User: What chemical problem does this site on the NinB-like phage protein from Yersinia pose for an 86-residue minibinder?
Target: MDKQKYLLLNESIRQNAIAAIRNTPLDLKSPKEVIIQEPKRSLPQNNKMWPLLNDIAEQVYWHGVKYSKEDWKDLITDLVAENNKQERRQAPGITGGYVRFGHRTSQMRKSEMVEIIEAAYWFGTEHNVKFGAIAQREVEWANRWGNTPCDKGKAA
Starting binder: SSDLEALEAMPTNSERDIFRAGARAAFLMNLALRRGNRRNLERVERVVRRLQRRLAALPGDTRRKRNLARRLRRLERKVRRAIAAQ

The two are predicted to dock like this:
């Protein structure tokens, strides 16, 4: 489900939000919802965490297997929990064994996310991960072409 | 920089403290390496060596302590290689 989010910092952004509401069709079978709330405190750290985990996911084979960035979030969280002497979230499986649960990043405190970010840097450094490649490309793109992606840089 | 001053001031009284400082050091190593800042790499190296000494001074010989010591040795080697490549 695609979300439209507006951080209401100035009148221009407010007007863009109003226009989006005005342009949204009314549909009794599939109504849209408008929510006005304070930003989640973990959003800035979340924006730093996921690119790092993605760099690990793209570059590291863990015991011969490539895992998703979401799997790496759980693996790095486990590393942090071990060093914080925290109990791991798990339950006995319905068919036997144990099932381990991950943590939702939307429920983490800012300090917990900072710990995960820094642990991801340490782990990635051990495994020769090159961090920031995607962010560097986006900064270069913005500096040359603004925020709009552009195919015009390629000769045909 | 103020980030390196903060790293140098982090507590180191427990394995948890040392892990957190090691992780922050790894982050600042990557930043200093990206910027080609040899002086900041040297500051990170001194912190990592201090963390190794502080960890060795903690009582006990657990798997967690041995794993952390191994991670700090690997980090120290990578920082030294980064300095030599400057």
């Amino acid at each position: 489900m695609d979300k439209q989010k507006y951080l209401l910092l100035n009148e221009s952004i407010r007007q863009n939000a109003i226009a989006a509401i005005r342009n949204t069709p009314l549909d009794l079978k599939s109504p849209k919802e408008v929510i006005i709330q304070e930003p989640k405190r973990s959003l800035p750290q979340n924006n730093k965490m996921w690119p790092l985990l993605n760099d690990i996911a793209e570059q590291v084979y863990w015991h011969g297997v490539k895992y998703s960035k979401e799997d790496w979030k759980d693996l790095i969280t486990d590393l942090v929990a071990e060093n914080n002497k925290q109990e791991r979230r798990q339950a006995p499986g319905i068919t036997g064994g144990y099932v381990r649960f991950g943590h939702r990043t939307s429920q983490m405190r800012k300090s917990e996310m900072v710990e995960i970010i820094e642990a991801a840097y340490w782990f990635g450094t051990e495994h020769n991960v090159k961090f920031g490649a995607i962010a560097q490309r986006e900064v270069e793109w913005a500096n040359r072409w603004g925020n709009t992606p552009c195919d015009k840089g390629k000769a045909a | 920089s103020s980030d390196l001053e903060a790293l140098e001031a982090m507590p180191t009284n427990s394995e948890r403290d040392i892990f957190r400082a090691g992780a922050r050091a790894a982050f600042l190593m990557n930043l200093a390496l990206r910027r080609g800042n040899r002086r900041n790499l040297e500051r990170v190296e001194r912190v990592v060596r201090r963390l190794q000494r502080r960890l060795a001074a903690l009582p006990g010989d657990t798997r967690r302590k041995r794993n952390l010591a191994r991670r700090l040795r690997r980090l120290e080697r990578k920082v030294r290689r980064a300095i030599a490549a400057q």

Model: The site is mostly helical and mixes oily side chains, including the target's Y121 and W122, with acidic ones such as E82, E118 and E126. A binder must cover the former without stranding charges away from water. This one approaches with its second and fourth helices. All structures and binding changes here are computed, not measured.

User: Would the binder edits A23I and L72F hurt how it sticks?

Model: Yes, they're predicted to hurt badly. Binder A23 sat against target E118 and L72 against target W122, but the variant has no reliable placement. Branching at 23 or bulk at 72 may disrupt the fit. The starting design stays.

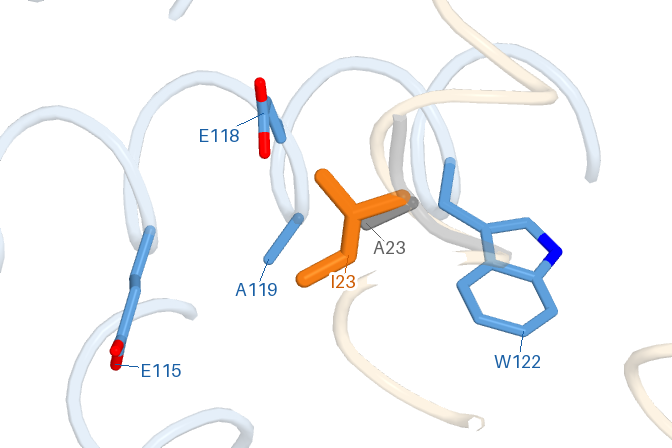
A23I overlaid on the earlier pose near target E118 and W122, with the old side chain gray, the new one orange and target residues blue. In every panel, a dashed line is a polar contact in that particular model; some don't hold up in repeat predictions, and the text doesn't count them.

User: Do A26V and N30Q strengthen or weaken the complex?

Model: They strengthen it in the model, making this the best design so far. In helix 2, alanine 26 touched only target W122, while valine also reaches Y121 and T125. Glutamine 30 still meets target Y121 but loses the hydrogen bond to T125. Fuller nonpolar packing may help, though the pose also shifts and neither edit is isolated.

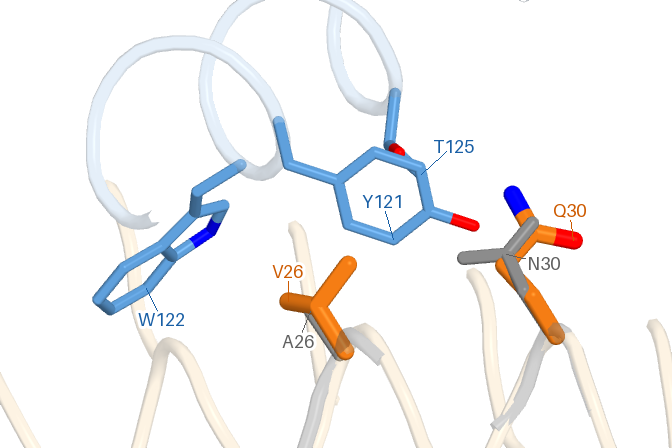
A26V and N30Q near target Y121, W122 and T125, with the old binder overlaid on the new pose.

User: What follows from adding F27Y, Q30N and K78R?

Model: Improvement, as predicted, so all three carry forward. Tyrosine 27 keeps phenylalanine's contacts with target Y121, V139, E140 and N143. The restored asparagine hydrogen-bonds to target Y121 and T125. In helix 4, arginine 78 keeps lysine's bond to target N128 and adds one to T125's backbone. These extra bonds plausibly outweigh contacts lost at target E82 and E126.

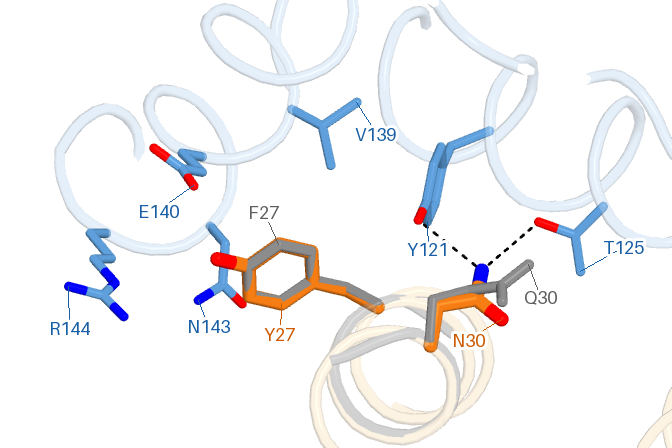
F27Y and Q30N near target Y121, T125, V139, E140 and N143.

User: Would R20Y hurt binding?

Model: Yes, it's expected to hurt, and is dropped. Binder R20 lay against target E115 and formed a salt bridge with E118. Tyrosine instead meets target V139, E140 and N143, which apparently cannot make up for the lost charge pairing.

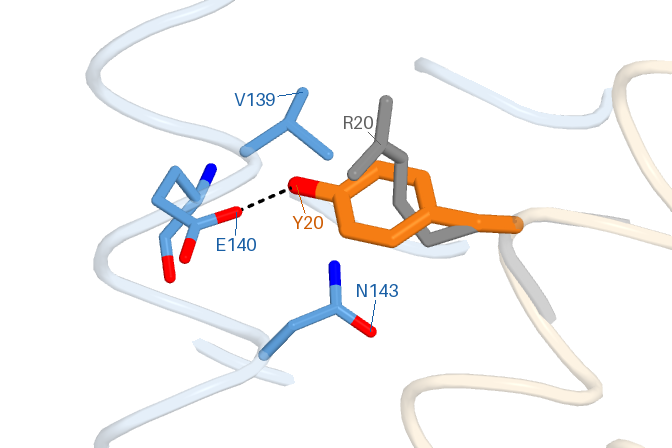
R20Y near target V139, E140 and N143, with the old binder overlaid on the new pose.

User: Does M29I strengthen or weaken the complex?

Model: Neither, by prediction, so methionine stays. It only grazed target T125, and isoleucine makes no lasting contact, so little seems at stake.

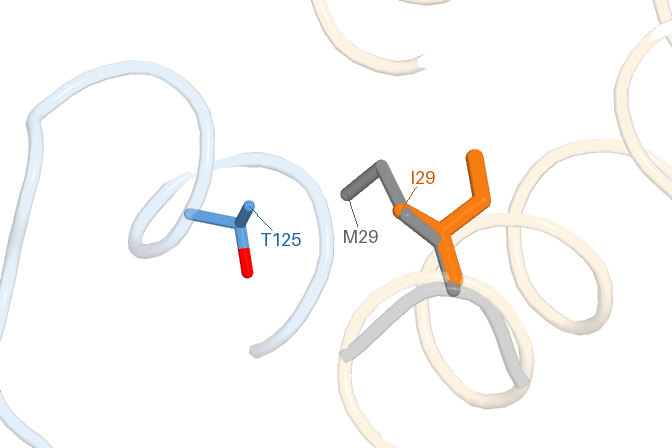
M29I beside target T125.

User: How would you sum up R74Y?

Model: No predicted change, so arginine stays. Its salt bridge from helix 4 to target E126 gives way to packing and a hydrogen bond with that residue's backbone, seemingly an even trade.

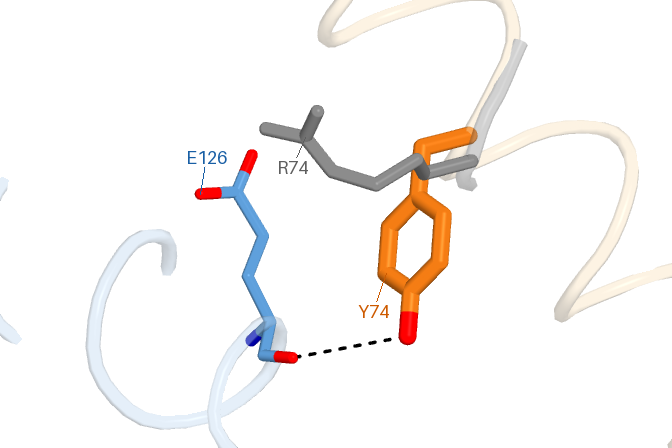
R74Y beside target E126.

User: Would Y27K, R74Y and R78S together hurt?

Model: Yes, the model expects weaker binding, and they're discarded. Lysine 27 keeps target Y121 and V139 but loses E140 and N143. Tyrosine 74 merely rests against target E126, and serine 78 lets go of target T125 and N128. Since R74Y alone was neutral, suspicion falls on the other two edits.

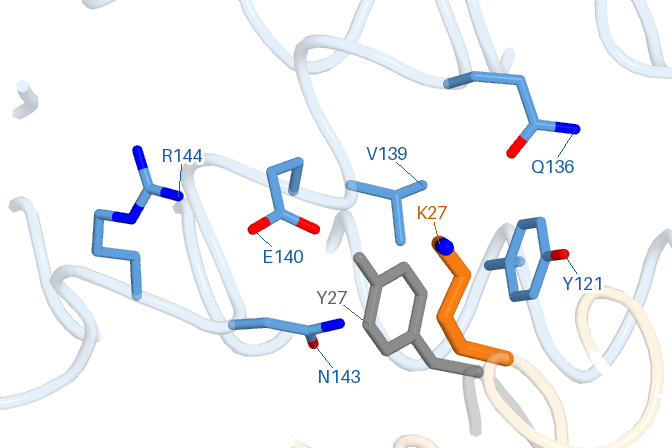
Y27K near target Y121, V139, E140 and N143.

User: Does R24M strengthen or weaken the complex?

Model: It's predicted to do neither and isn't kept. Binder R24 hydrogen-bonded to target N143, which methionine only brushes, so that bond looks dispensable.

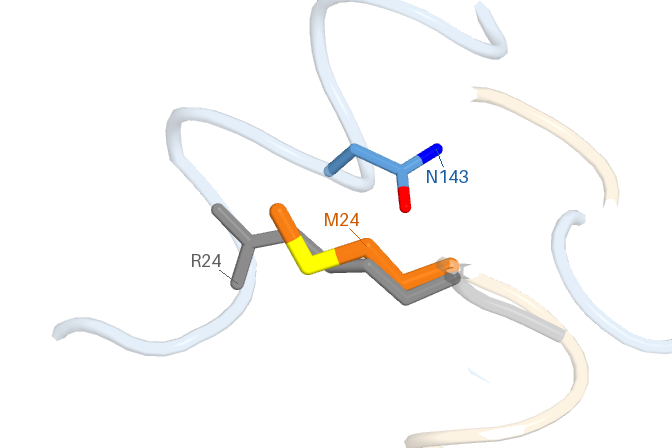
R24M beside target N143.

User: A verdict on the effect of R24K with R74F?

Model: None, in the model, so neither is retained. Lysine 24 bonds to target N143's backbone and pairs with E118, while phenylalanine 74 replaces the salt bridge to target E126 with packing. Both positions seem accommodating.

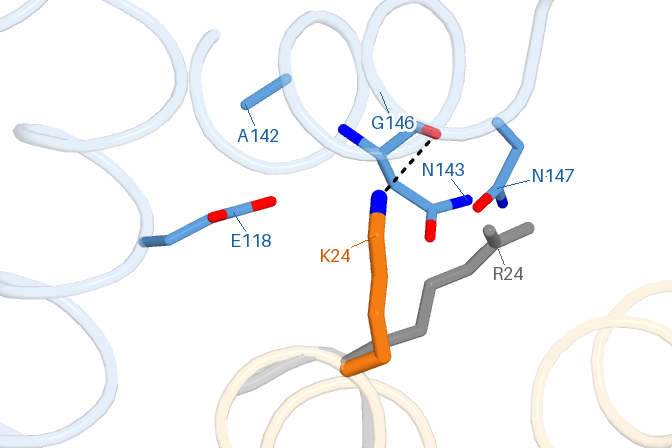
R24K near target E118 and N143.

User: Would R24P and V26F hurt?

Model: Yes, a large loss is predicted, and both are dropped. Proline 24 loses the bond to target N143, phenylalanine 26 loses target Y121, and binder N30 gives up its bond to target T125. Proline may distort helix 2, or the ring may be too big for valine's space.

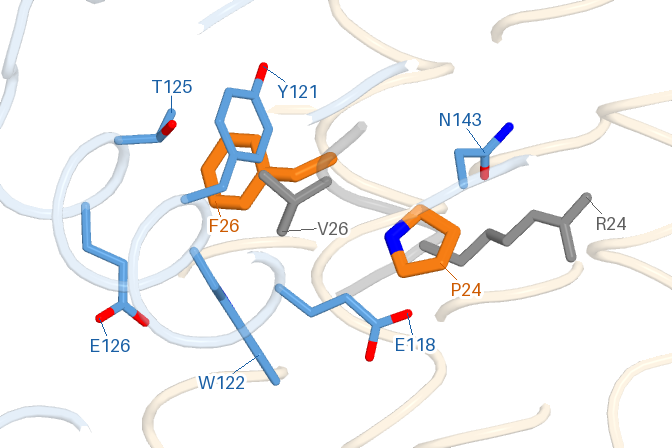
V26F and R24P near target E118, Y121, W122, T125 and N143.

User: Do A23M, R24Y and R34M strengthen or weaken the complex?

Model: Neither, as computed, so none is kept. Methionine 23 extends beyond target E118 to A119 and W122, tyrosine 24 lies against target N143 and K152, and position 34 loses only faint contacts. The gains may be offset by binder R20 losing its salt bridge. Position 23 can apparently hold a longer, flexible side chain.

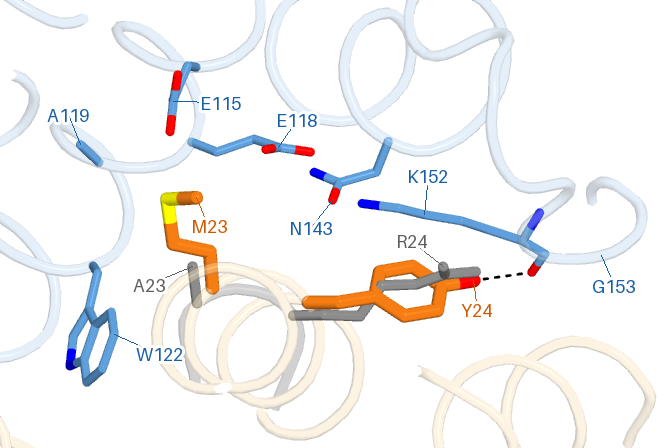
A23M and R24Y near target E118, A119, W122, N143 and K152.

User: And, V26L with Y27R and R71M?

Model: Decline, predicted to be steep, so all are discarded. Positions 26 and 27 keep their target neighbors, but methionine 71, still against target W122, cannot form arginine's salt bridge with E126. Binder N30 and R78 also lose bonds to target T125 and N128, respectively. Lost charge pairing and a poorer fit could both contribute.

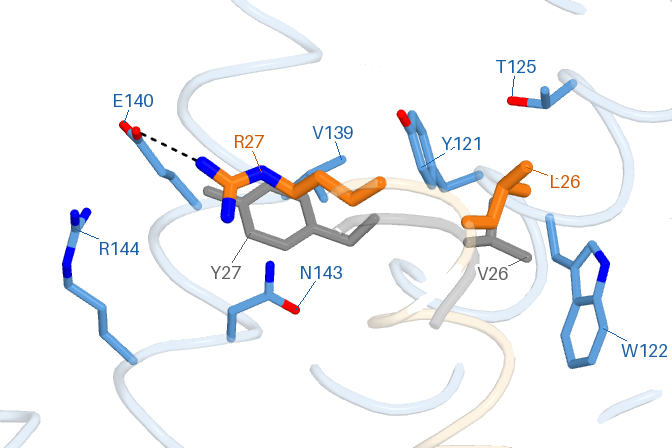
Y27R and V26L near target Y121, W122, T125, V139, E140 and N143.

User: Would R64K and R74G hurt?

Model: Yes, they're predicted to, and neither stays. In helix 4, R64 touched target E82, N83 and K85, whereas lysine meets only E82. Glycine 74 abandons target E126. Aromatic rings were tolerated at 74, so the problem could be losing that contact altogether, or glycine loosening the helix.

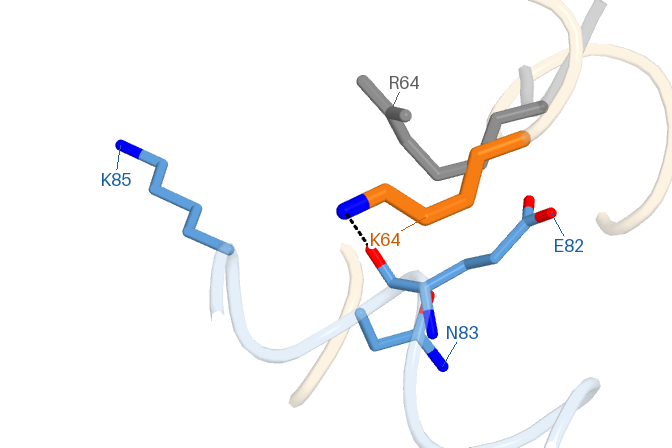
R64K near target E82, N83 and K85.

User: Do R24E and R64D strengthen or weaken the complex?

Model: They weaken it greatly in the model and are dropped. The arginines met target N143 and the region around E82, but the variant finds no dependable pose. Two new negative charges probably repel this acidic surface.

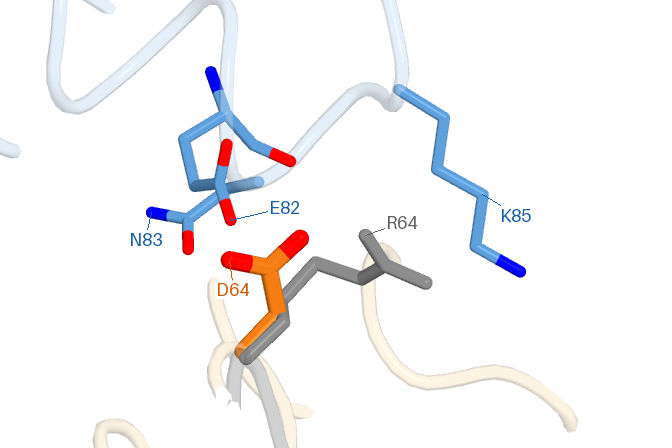
R64D overlaid on the earlier pose near target E82, N83 and K85.

User: What is your verdict on E15L?

Model: Improvement, by prediction, making it the best design so far. Glutamate 15 in helix 2 had no stable target contact. With leucine, the backbone there bonds to target N83, and binder R63 and R64 form salt bridges with target E82. Removing a negative charge may let this end settle against the target.

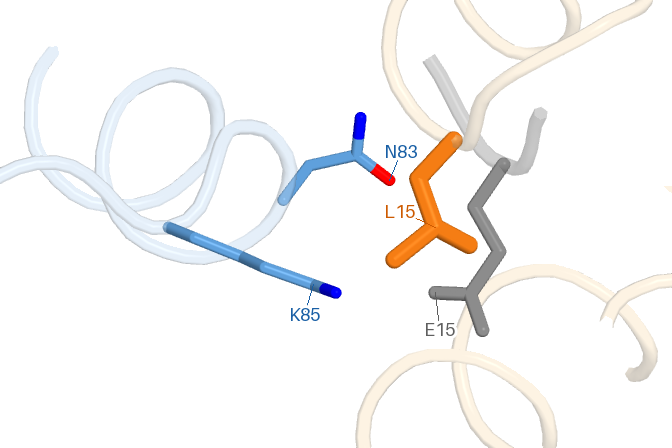
E15L near target N83 and K85.

User: Would R34V and R64Q hurt that design?

Model: No, likely no real predicted effect, and they aren't kept. Binder R34 only skimmed target Y121 and Q136, and valine sits clear. Glutamine 64 loses the salt bridge to target E82 but still hydrogen-bonds to it, which may suffice.

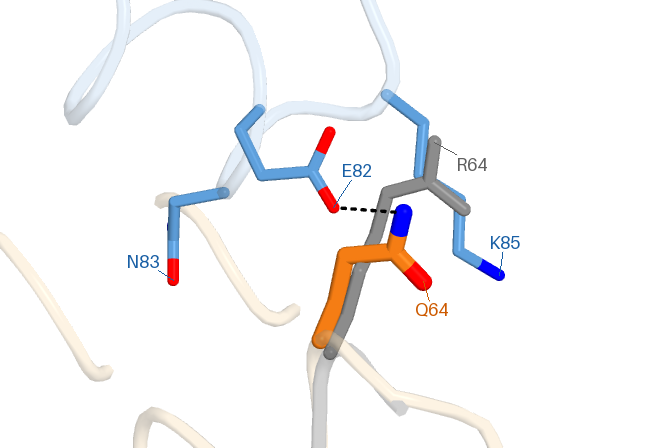
R64Q near target E82, N83 and K85.

User: Do A6S and R78L strengthen or weaken the complex?

Model: Neither is expected, so they're set aside. Position 6, in helix 1, stays off the interface. Leucine 78 forfeits hydrogen bonds to target T125, E126 and N128, so those look less important than their appearance suggests.

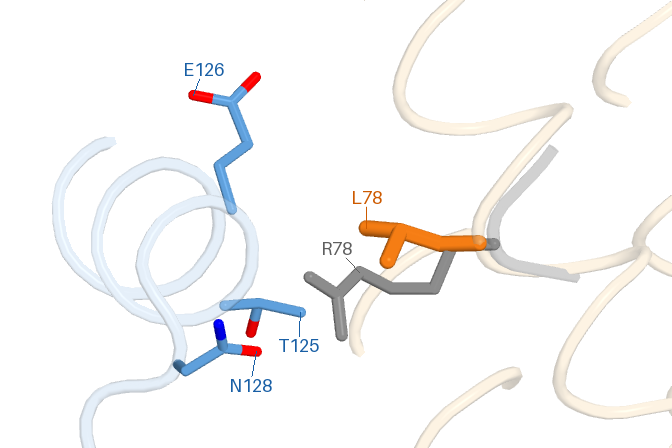
R78L near target T125, E126 and N128.

User: What is the effect of E5D, L15F and R78V?

Model: None, as modelled, so the best design so far stays. Position 5 remains out of contact, phenylalanine 15 preserves the backbone bond to target N83, and valine 78 loses touch with the target. This again suggests R78 is optional, and position 15 need not be leucine.

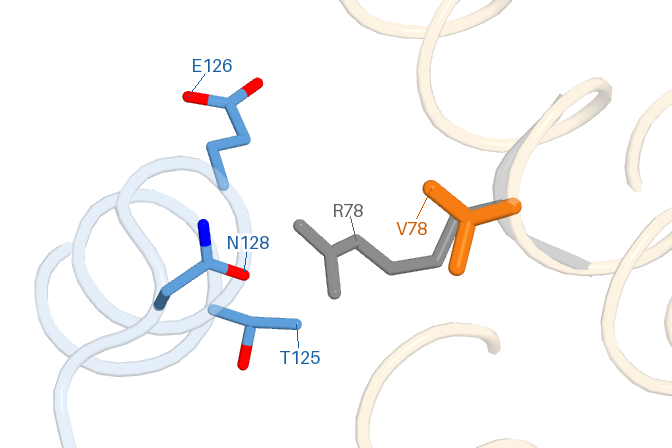
R78V near target T125, E126 and N128.

User: Which design is best overall?

Model: The one carrying E15L, A26V, F27Y and K78R, with N30 restored. It has a confidently modelled interface and is predicted to bind far better than the start.
Final binder: SSDLEALEAMPTNSLRDIFRAGARAVYLMNLALRRGNRRNLERVERVVRRLQRRLAALPGDTRRKRNLARRLRRLERRVRRAIAAQ

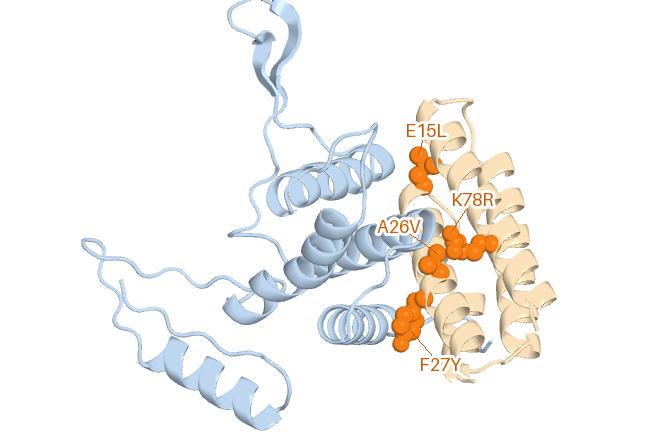
The final complex, with the target pale blue, the binder pale orange and side chains that differ from the start as orange spheres.

User: So what does this target want from a binder?

Model: The predictions favor a snug nonpolar center bordered by positive and polar groups. Binder F19, V26, L68 and L72 cover target W122, an aromatic ring at 27 spans target Y121 to N143, and N30 bonds to target Y121 and T125. Arginines at 20 and 71 pair with target E118 and E126. Position 15 does better uncharged and nonpolar, and 64 accepts arginine or glutamine near target E82. Positions 24, 29, 34, 74 and 78 tolerate some substitution.

The predictions disfavor tyrosine at 20. They also argue against acidic residues at 24 and 64, proline or glycine in the contacting helices, side chains larger than valine at 26, basic residues at 27, and isoleucine at 23 with phenylalanine at 72. Those edits all came in combinations, so their individual costs remain uncertain.